# An antibody Fv on the helical face of chorismate mutase

The surface this Fv covered on chorismate mutase from Eubacteriaceae was formed by two helical stretches, one largely polar and charged, the other with exposed hydrophobic side chains. All structures and binding outcomes here came from computational prediction, and none was measured experimentally.

Target: MSELDLSEIREEIDRIDRQMIALFQKRLDCVCDVARYKHANGLPIFDETREKAVIAKRQAQVEPEIKAAVGQFMQAVMDTCKLVEADVIDQLEKFH

Starting design: VH: QVQLQQSGPELVKPGASVKMSCKASGYPLAVYKMGWVKQRTGQGLEWIGEINAFVGNIYYNEKFKDKATLTADKSSNTAYMQLSSLTSEDSAVYFCARAASVSGHGFDYWGQGTTVTVSS VL: DIELTQSPASLSASVGETVTITCRASGNLNGYLAWYQQKQGKSPQLLVYKASNLADGVPSRFSGSGSGTQYSLKINSLQPEDFGSYYCQHYDVLDPTTFGGGTKLEIK

Predicted starting complex, target first:
């Protein structure tokens, strides 16, 4: 019987996390574009309808057992990105 | 309006390094990605990489990741590229170019180019 | 990495002619393709983005088309200022950016 090796498992998680961070960085690039759009059009950062739609779309990709976890994950990602949006908008306002 | 003004021509010796600048005016540089493109005399365009200075994201063409270093200074609204360990293969015009938006939108504003000549 | 192959590599044409330049990709671009014009000794200028949208200030005699792995830039009724080099570019935020090898358009 093969036994679990916690060190090997953690190394695999590290490999997965590096990919997740790389994709999150690319998501942040898009968030900068979103912030520019919102600034140019006078739109608020928070869009409740959009955020609920994003969560629903990602939850539809997974089995019921992890839908709640995916919802919490996507909410945390969007909350972090909204902080970046606010900072980008501040930069745009100060440049004038 | 939007302008990208690059630093002047460089004449350098093999093995040296050079650092060139790209000063943005008319917009805050950090909120757009800045790309860098190489063109050898009579040759095509090669993407070197790009930087998002606001979040600190830097992306390199694998061919250039040990050759080029991209940086930016938000306070001076200027992007930089350093080329190291110069050889004759590095003699080229180097452009900075602003990424307009997401996928498919390309580079909407270009600097005038910086000519690097590597000679002994 | 996606490779882009432009054809022809060069062509000669007369003022008033219509020409078509093609860009073939080794994989699906999903329409994430731009076209540039570069006149001798100058910086590239954006002509077309997202395969078929003209950039601001670009004359309507230019048009882009295509999908998947095949894209084209058409120039109707060539003008003297249209001679130069043309490049396609795959710009996808999830992939490395690539340029085609270019097409040199010369006066016949």
């Amino acid at each position: 019987m093969s036994e679990l090796d916690l060190s090997e498992i953690r190394e695999e998680i590290d490999r997965i996390d590096r990919q997740m961070i790389a994709l999150f960085q690319k998501r942040l690039d898009c968030v900068c574009d979103v912030a520019r759009y919102k600034h140019a059009n006078g739109l608020p950062i928070f869009d409740e309808t959009r955020e609920k739609a994003v969560i629903a779309k990602r939850q539809a990709q997974v089995e019921p057992e992890i839908k709640a976890a995916v919802g919490q994950f996507m909410q945390a990602v969007m909350d972090t990105c909204k902080l970046v949006e606010a900072d980008v908008i501040d930069q745009l306002e100060k440049f004038h | 309006q939007v302008q990208l003004q690059q630093s002047g021509p460089e004449l350098v010796k093999p093995g040296a390094s050079v650092k060139m600048s790209c000063k943005a005016s008319g917009y805050p540089l950090a909120v757009y990605k800045m790309g860098w493109v190489k063109q050898r005399t009579g040759q095509g365009l090669e993407w070197i990489g790009e930087i998002n200075a606001f979040v600190g994201n830097i992306y390199y063409n694998e061919k250039f990741k040990d050759k080029a270093t991209l940086t930016a200074d938000k306070s001076s609204n200027t992007a930089y590229m350093q080329l190291s360990s110069l050889t004759s293969e590095d003699s080229a015009v180097y452009f900075c170019a602003r990424a307009a938006s997401v996928s498919g939108h390309g580079f909407d504003y270009w600097g005038q180019g910086t000519t690097v000549t590597v000679s002994s | 990495d996606i490779e882009l192959t432009q054809s022809p590599a060069s062509l000669s044409a007369s003022v008033g002619e219509t020409v078509t330049i093609t860009c073939r990709a080794s994989g699906n671009l999903n329409g994430y393709l731009a076209w540039y014009q570069q006149k001798q000794g100058k910086s590239p200028q954006l002509l077309v983005y997202k395969a078929s949208n003209l950039a601001d200030g670009v004359p309507s005699r230019f048009s882009g088309s295509g999908s998947g792995t095949q894209y084209s830039l058409k120039i109707n009724s060539l003008q003297p200022e249209d001679f130069g080099s043309y490049y396609c570019q795959h710009y996808d935020v999830l992939d490395p950016t690539t340029f085609g090898g270019g097409t040199k358009l010369e006066i016949k």

Numbering is sequential along each chain. Binder residues are marked VH or VL, and unmarked residues are the target's. Initially, the VH CDR-H1 loop spanned R36, V88, L92 and F95, CDR-H2 ran from Q25 and D29 across to D87 and Q91, and VL CDR-L3 reached K26.

## CDR-H2 and the V88 patch

Design 1 combined VH Y27L, at a residue grazing F95, with VH F54Y, whose phenylalanine lay against D87, V88 and Q91. It came out behind the starting design in the prediction. The tyrosine added contact with V84 and a hydrogen bond to D87, but these did not make the pair favorable.

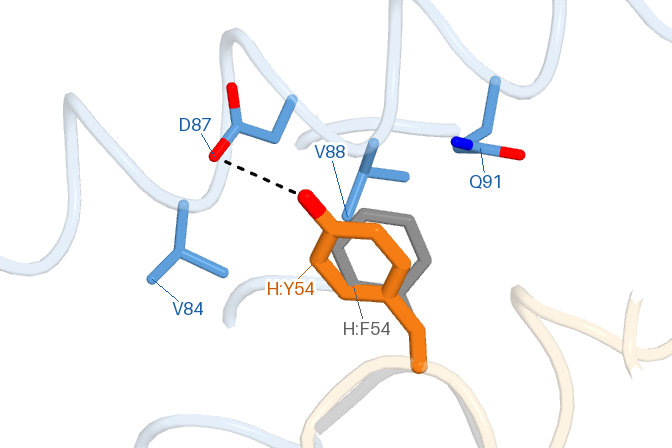
VH F54Y beside V84, D87, V88 and Q91, with the old side chain gray, the new one orange and the target blue. In every panel, a dashed line is a polar contact in that particular model; a bond that most other predictions lack is treated as absent in the text.

Design 2 paired VH F54L, at that same ring, with VH A100G, at a CDR-H3 alanine just brushing R36. The predicted effect was positive, making this the running best. Leucine kept D87 and V88, the glycine backbone hydrogen-bonded to R36, and VH V55 reached V84. A smaller hydrophobic side chain may have seated the loop better.

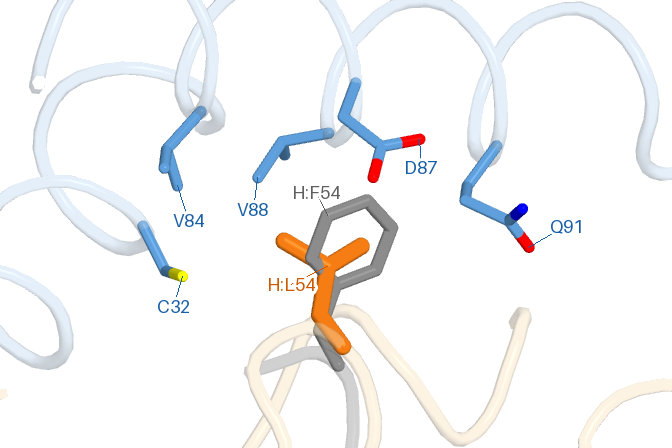
VH F54L with C32, V84, D87, V88 and Q91.

In design 3, VH N52M replaced an asparagine hydrogen-bonded to D29, and VH L54F restored the ring over D87 and V88. The prediction put it behind the running best. Methionine lay against D29 and C32 and phenylalanine regained Q91, but VH V31 lost L92 and VH V55 lost V84, suggesting that added bulk displaced the neighbors.

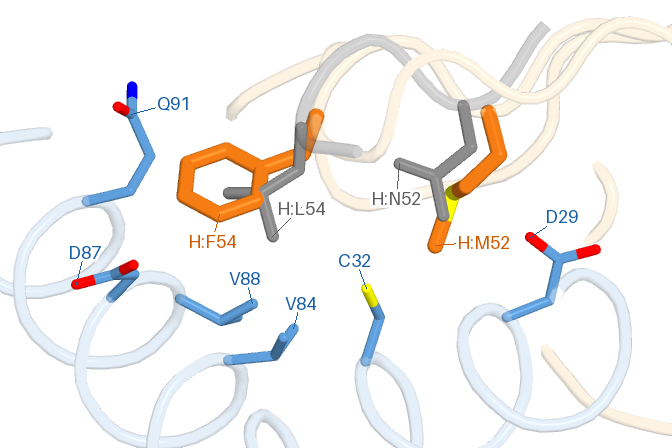
VH L54F and N52M near D29, C32, D87, V88 and Q91.

## CDR-H1 and R36

Design 4 carried VH V31R, Y32Q and N52L. The valine had touched R36, V88 and L92, both it and the tyrosine had hydrogen-bonded to R36, and the asparagine had bonded to D29. This came out far behind, with no reliable predicted pose. Placing arginine near R36 was a plausible liability, though there were no contacts to confirm it.

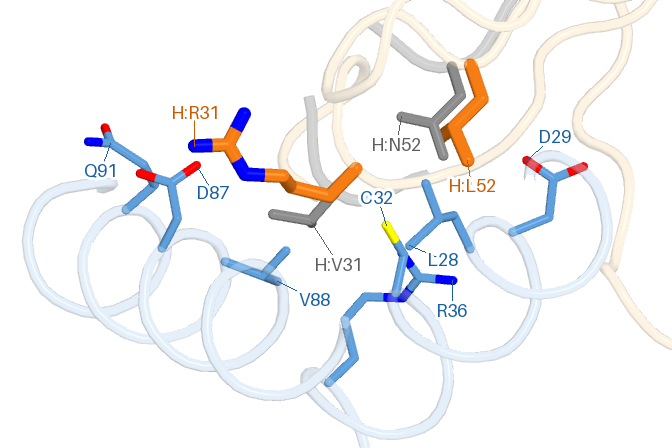
VH V31R and N52L with D29, C32, R36 and V88.

VH Y32P, removing the tyrosine on R36, came in design 5 with VH S101G, at a serine skimming D33 and R36. The predicted effect was strongly negative. Proline scarcely reached R36, and VH V31 lost its backbone hydrogen bond there, so the loop had probably lost both its ring support and its shape.

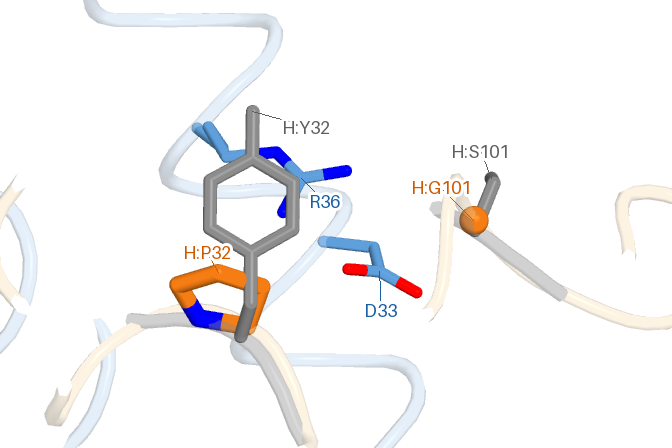
VH Y32P and S101G beside D33 and R36.

Design 6 changed the R36 and D29 partners through VH Y32S and N52Y. It fell far behind in the prediction. Serine made no lasting contact. The new tyrosine touched D29 and C32 and bonded to D33, but contacts with D87, V88 and L92 were lost elsewhere, as though the Fv had tilted off the second helix.

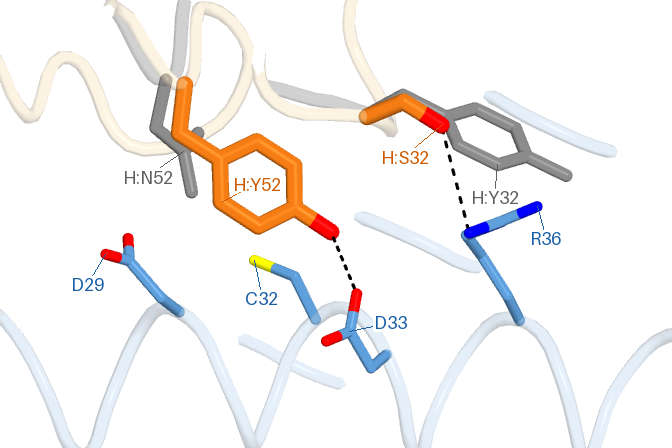
VH N52Y and Y32S with D29, C32, D33 and R36.

## The CDR3 loops and the K26–D33 stretch

Design 7 joined VH S101G, at the serine skimming D33 and R36, to VH H105Y, at a residue without stable target contact. It came out ahead in the prediction and became the running best. Neither position gained contact, but VH V31 reached Q91, VH V55 reached L28 and VH V102 reached D29, while VL V93 lost its hydrogen bond to K26. The benefit was probably indirect, through loop shape.

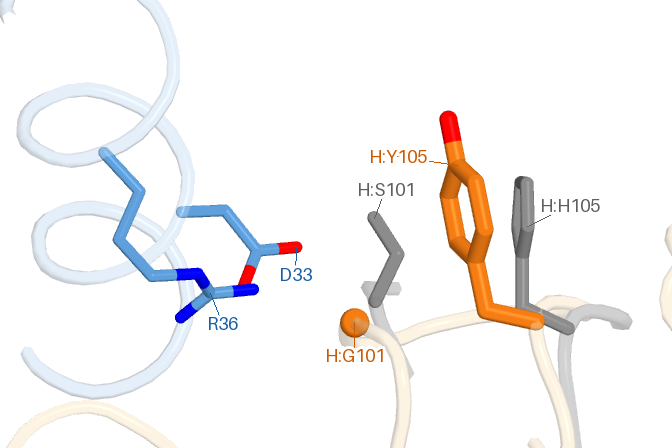
VH S101G and H105Y with D33 and R36.

Design 8 took away the asparagine bond to D29 with VH N52L, alongside VL Y91Q and D95E, both at positions lacking persistent contact. The predicted effect was positive, and all three were carried forward. Leucine packed against D29 and C32, while the VL substitutions stayed off the target. D29 had other polar partners, so it could plausibly spare one in exchange for hydrophobic contact with C32, although the leucine was not tested alone.

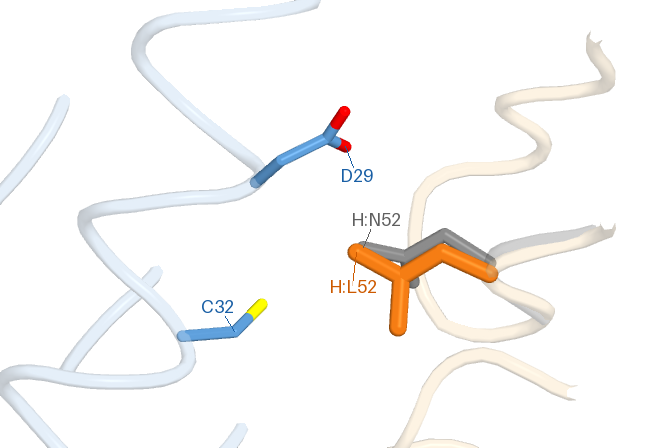
VH N52L beside D29 and C32.

Design 9 introduced VH L54V, Y59E and V102I. The leucine had covered D87, V88 and Q91, the tyrosine had touched K26 and bonded to D29, and the valine had lain along D29, C30 and D33. The prediction placed it behind the running best. Isoleucine preserved its position's contacts, but the shorter valine reached only V88. Glutamate formed a salt bridge with K26 and gave up D29, apparently too little compensation for the combined losses.

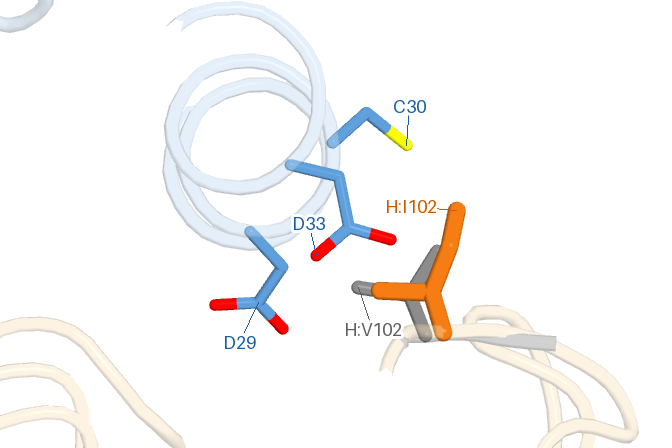
VH V102I with D29, C30 and D33.

Design 10 tested VH G100A, where the backbone bonded to R36, with VL L29I, which had no regular target partner. It came out about level, and the running best stayed. Alanine kept the hydrogen bond, suggesting that glycine was not required for it.

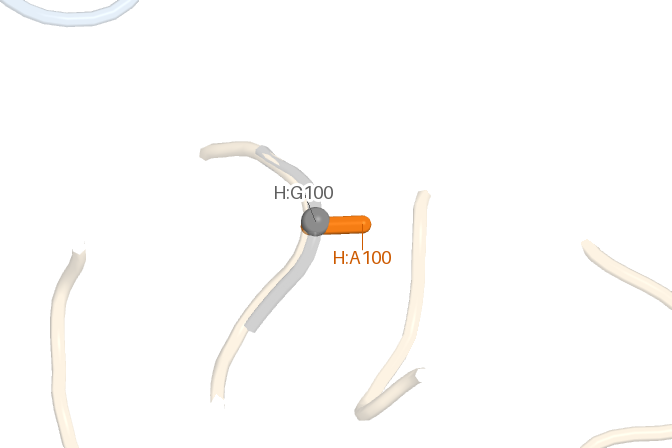
VH G100A, with no target residue near enough to draw.

## CDR-H2 from Q25 to V88

In design 11, VH N57L replaced an asparagine bonded to D29 and to both the backbone and side chain of Q25, while VH G101N altered a glycine grazing D33 and R36. The predicted effect was strongly negative. The new asparagine touched D33, but leucine merely rested on Q25. Losing that hydrogen-bond network was the likely cost.

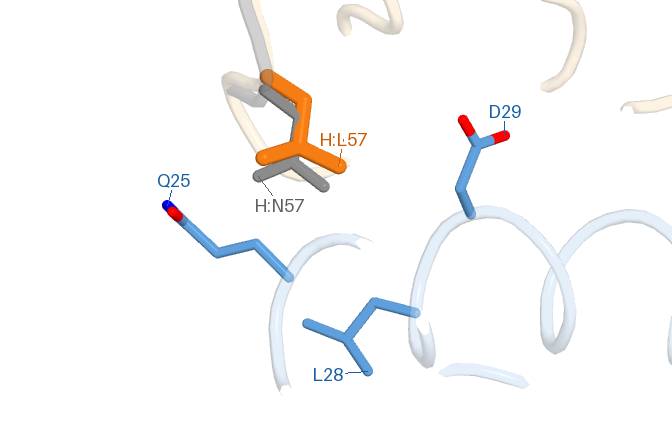
VH N57L with Q25, L28 and D29.

Design 12 reverted two residues with VH L54F, over D87, V88 and Q91, and VH G100A, at the backbone bond to R36. It came out behind in the prediction. The contacts were unchanged and offered no explanation. Since the alanine had been tolerated in design 10, the phenylalanine was the likelier cause.

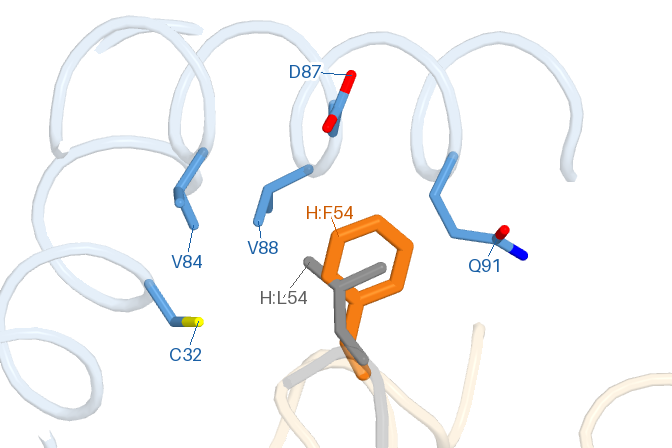
VH L54F near C32, V84, D87, V88 and Q91.

Design 13 combined VH Y27L, at the light contact with F95, VH L52F, against D29 and C32, and VL V93I, against K26 and C30. The prediction left it far behind. Both VH positions kept their partners, and isoleucine exchanged C30 for D29. Crowding near D29 was possible, but these modest shifts did not explain so large a drop.

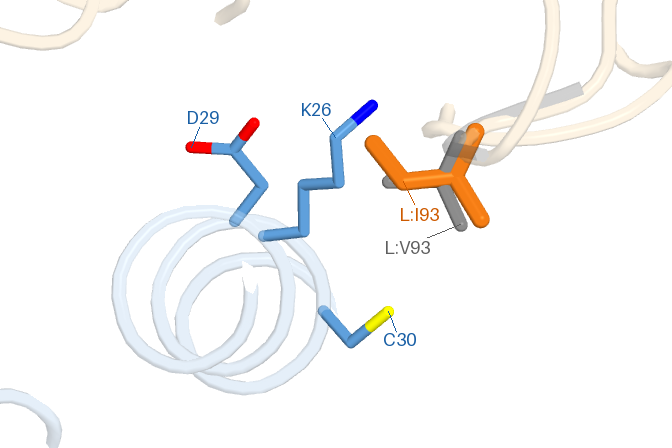
VL V93I beside K26, D29 and C30.

Design 14 introduced VH N57P, at the Q25 and D29 network, and VL L94P, at a leucine brushing L23 and K26. Its predicted effect was heavily negative. The VL proline touched K26, which also gained a salt bridge from VL D92. However, the VH proline made no hydrogen bonds, and VH L52 and Y59 lost contacts, suggesting a distorted CDR-H2.

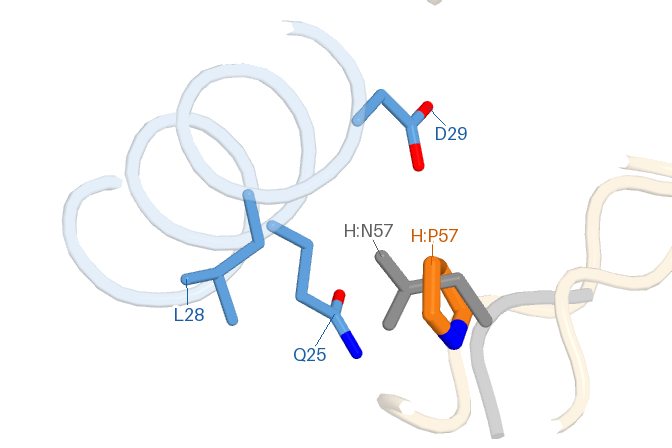
VH N57P with Q25, L28 and D29.

## Around D29 and R36

Design 15 paired VH Y32F, at a ring now only packed against R36, with VH G101S, at the glycine near D33 and R36. It came out behind in the prediction. Phenylalanine kept R36 and serine bonded to D29 and D33, while VL V93 lost K26. The extra hydrogen bonds evidently did not suffice, and neither mutation could be singled out.

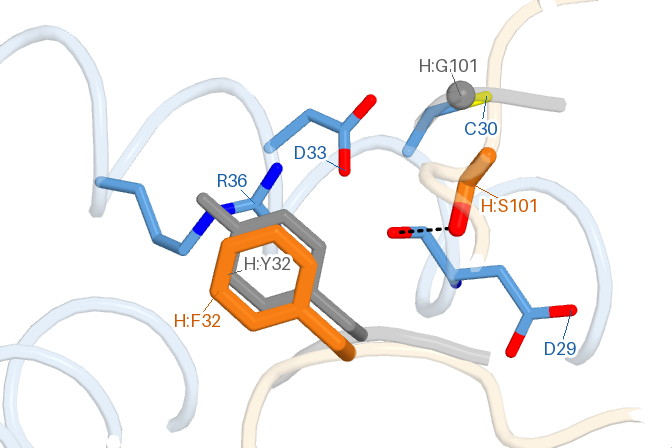
VH G101S and Y32F with D29, C30, D33 and R36, the old binder superimposed on the new pose.

VH Y32R and N57K, in design 16, replaced the ring on R36 and the asparagine bonded to Q25 and D29. The predicted effect was strongly negative. Arginine put a positive charge beside R36, and lysine touched Q25 without pairing with D29. Repulsion and lost hydrogen bonds probably both contributed.

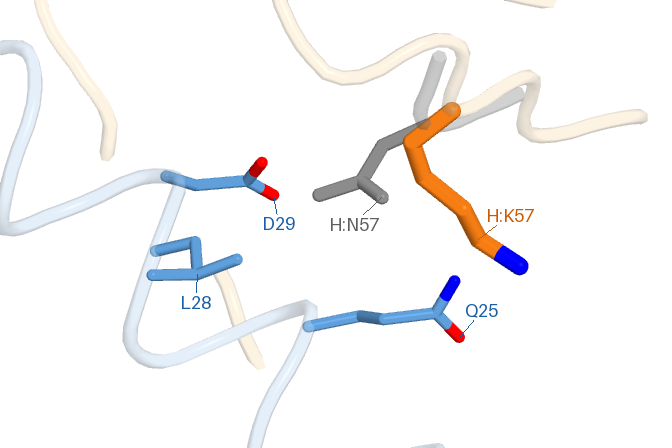
VH N57K beside Q25, L28 and D29.

Design 17 made VH V31F, at the valine on V88, Q91 and L92, and VH K33A, at a lysine salt-bridged to D29. It landed far behind in the prediction. Phenylalanine kept the backbone bond to R36 but lost V88, and alanine lost the target altogether. The pair seemed to weaken the hold on both helices.

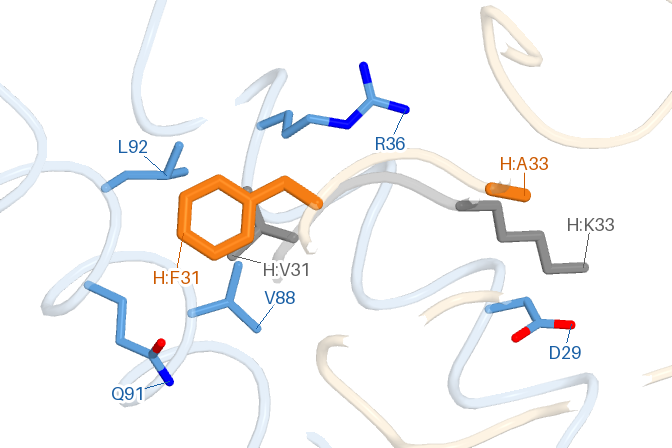
VH V31F and K33A with D29, R36, V88, Q91 and L92.

Design 18 combined VH L52Q, against D29 and C32, with VH G101K, at the edge of D33 and R36. The predicted effect was negative. Glutamine lost C32 and lysine formed no salt bridge with D33, so hydrophobic contact was apparently surrendered for little return.

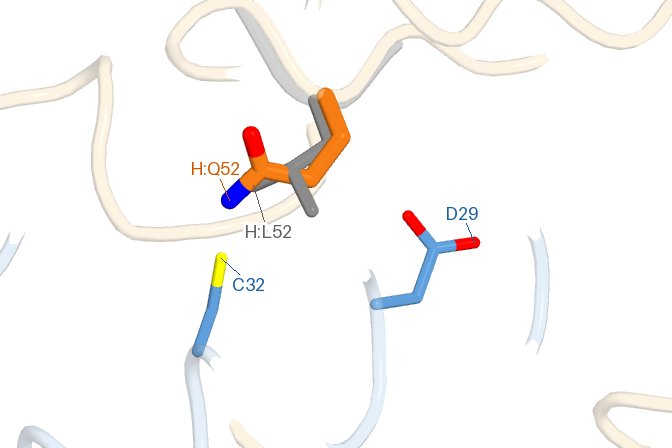
VH L52Q with D29 and C32.

## What this surface asks of a binder

The overall best was design 8, far ahead of the start in the prediction. It carried VH N52L, F54L, A100G, S101G and H105Y, with VL Y91Q and D95E.

Final design: VH: QVQLQQSGPELVKPGASVKMSCKASGYPLAVYKMGWVKQRTGQGLEWIGEILALVGNIYYNEKFKDKATLTADKSSNTAYMQLSSLTSEDSAVYFCARAGGVSGYGFDYWGQGTTVTVSS VL: DIELTQSPASLSASVGETVTITCRASGNLNGYLAWYQQKQGKSPQLLVYKASNLADGVPSRFSGSGSGTQYSLKINSLQPEDFGSYYCQHQDVLEPTTFGGGTKLEIK

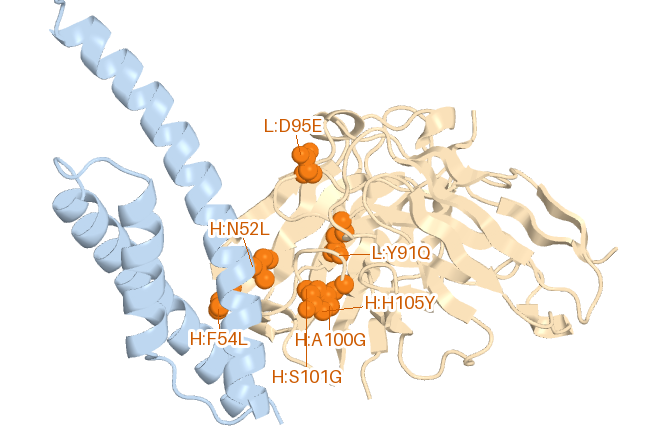
The whole final complex, with the target pale blue, the binder pale orange and side chains differing from the start as orange spheres.

The predictions favored polar partners around Q25 and D29: asparagine at VH 57, lysine at VH 33 and tyrosine at VH 59. R36 was best met by tyrosine at VH 32 and backbone hydrogen bonds from VH 31 and 100. Elsewhere they favored moderately sized aliphatic side chains, with leucine at VH 52 against C32, leucine at VH 54 and valine at VH 31 over V88, and valines at VH 102 and VL 93 beside C30. Glycine suited VH 101.

They disfavored designs with aromatic rings at VH 31, 52 or 54, arginine near R36, or proline at VH 32 or 57. Because mutations always came in groups, these preferences remained inferences, but new hydrogen bonds and salt bridges repeatedly failed to make up for disturbing the existing fit.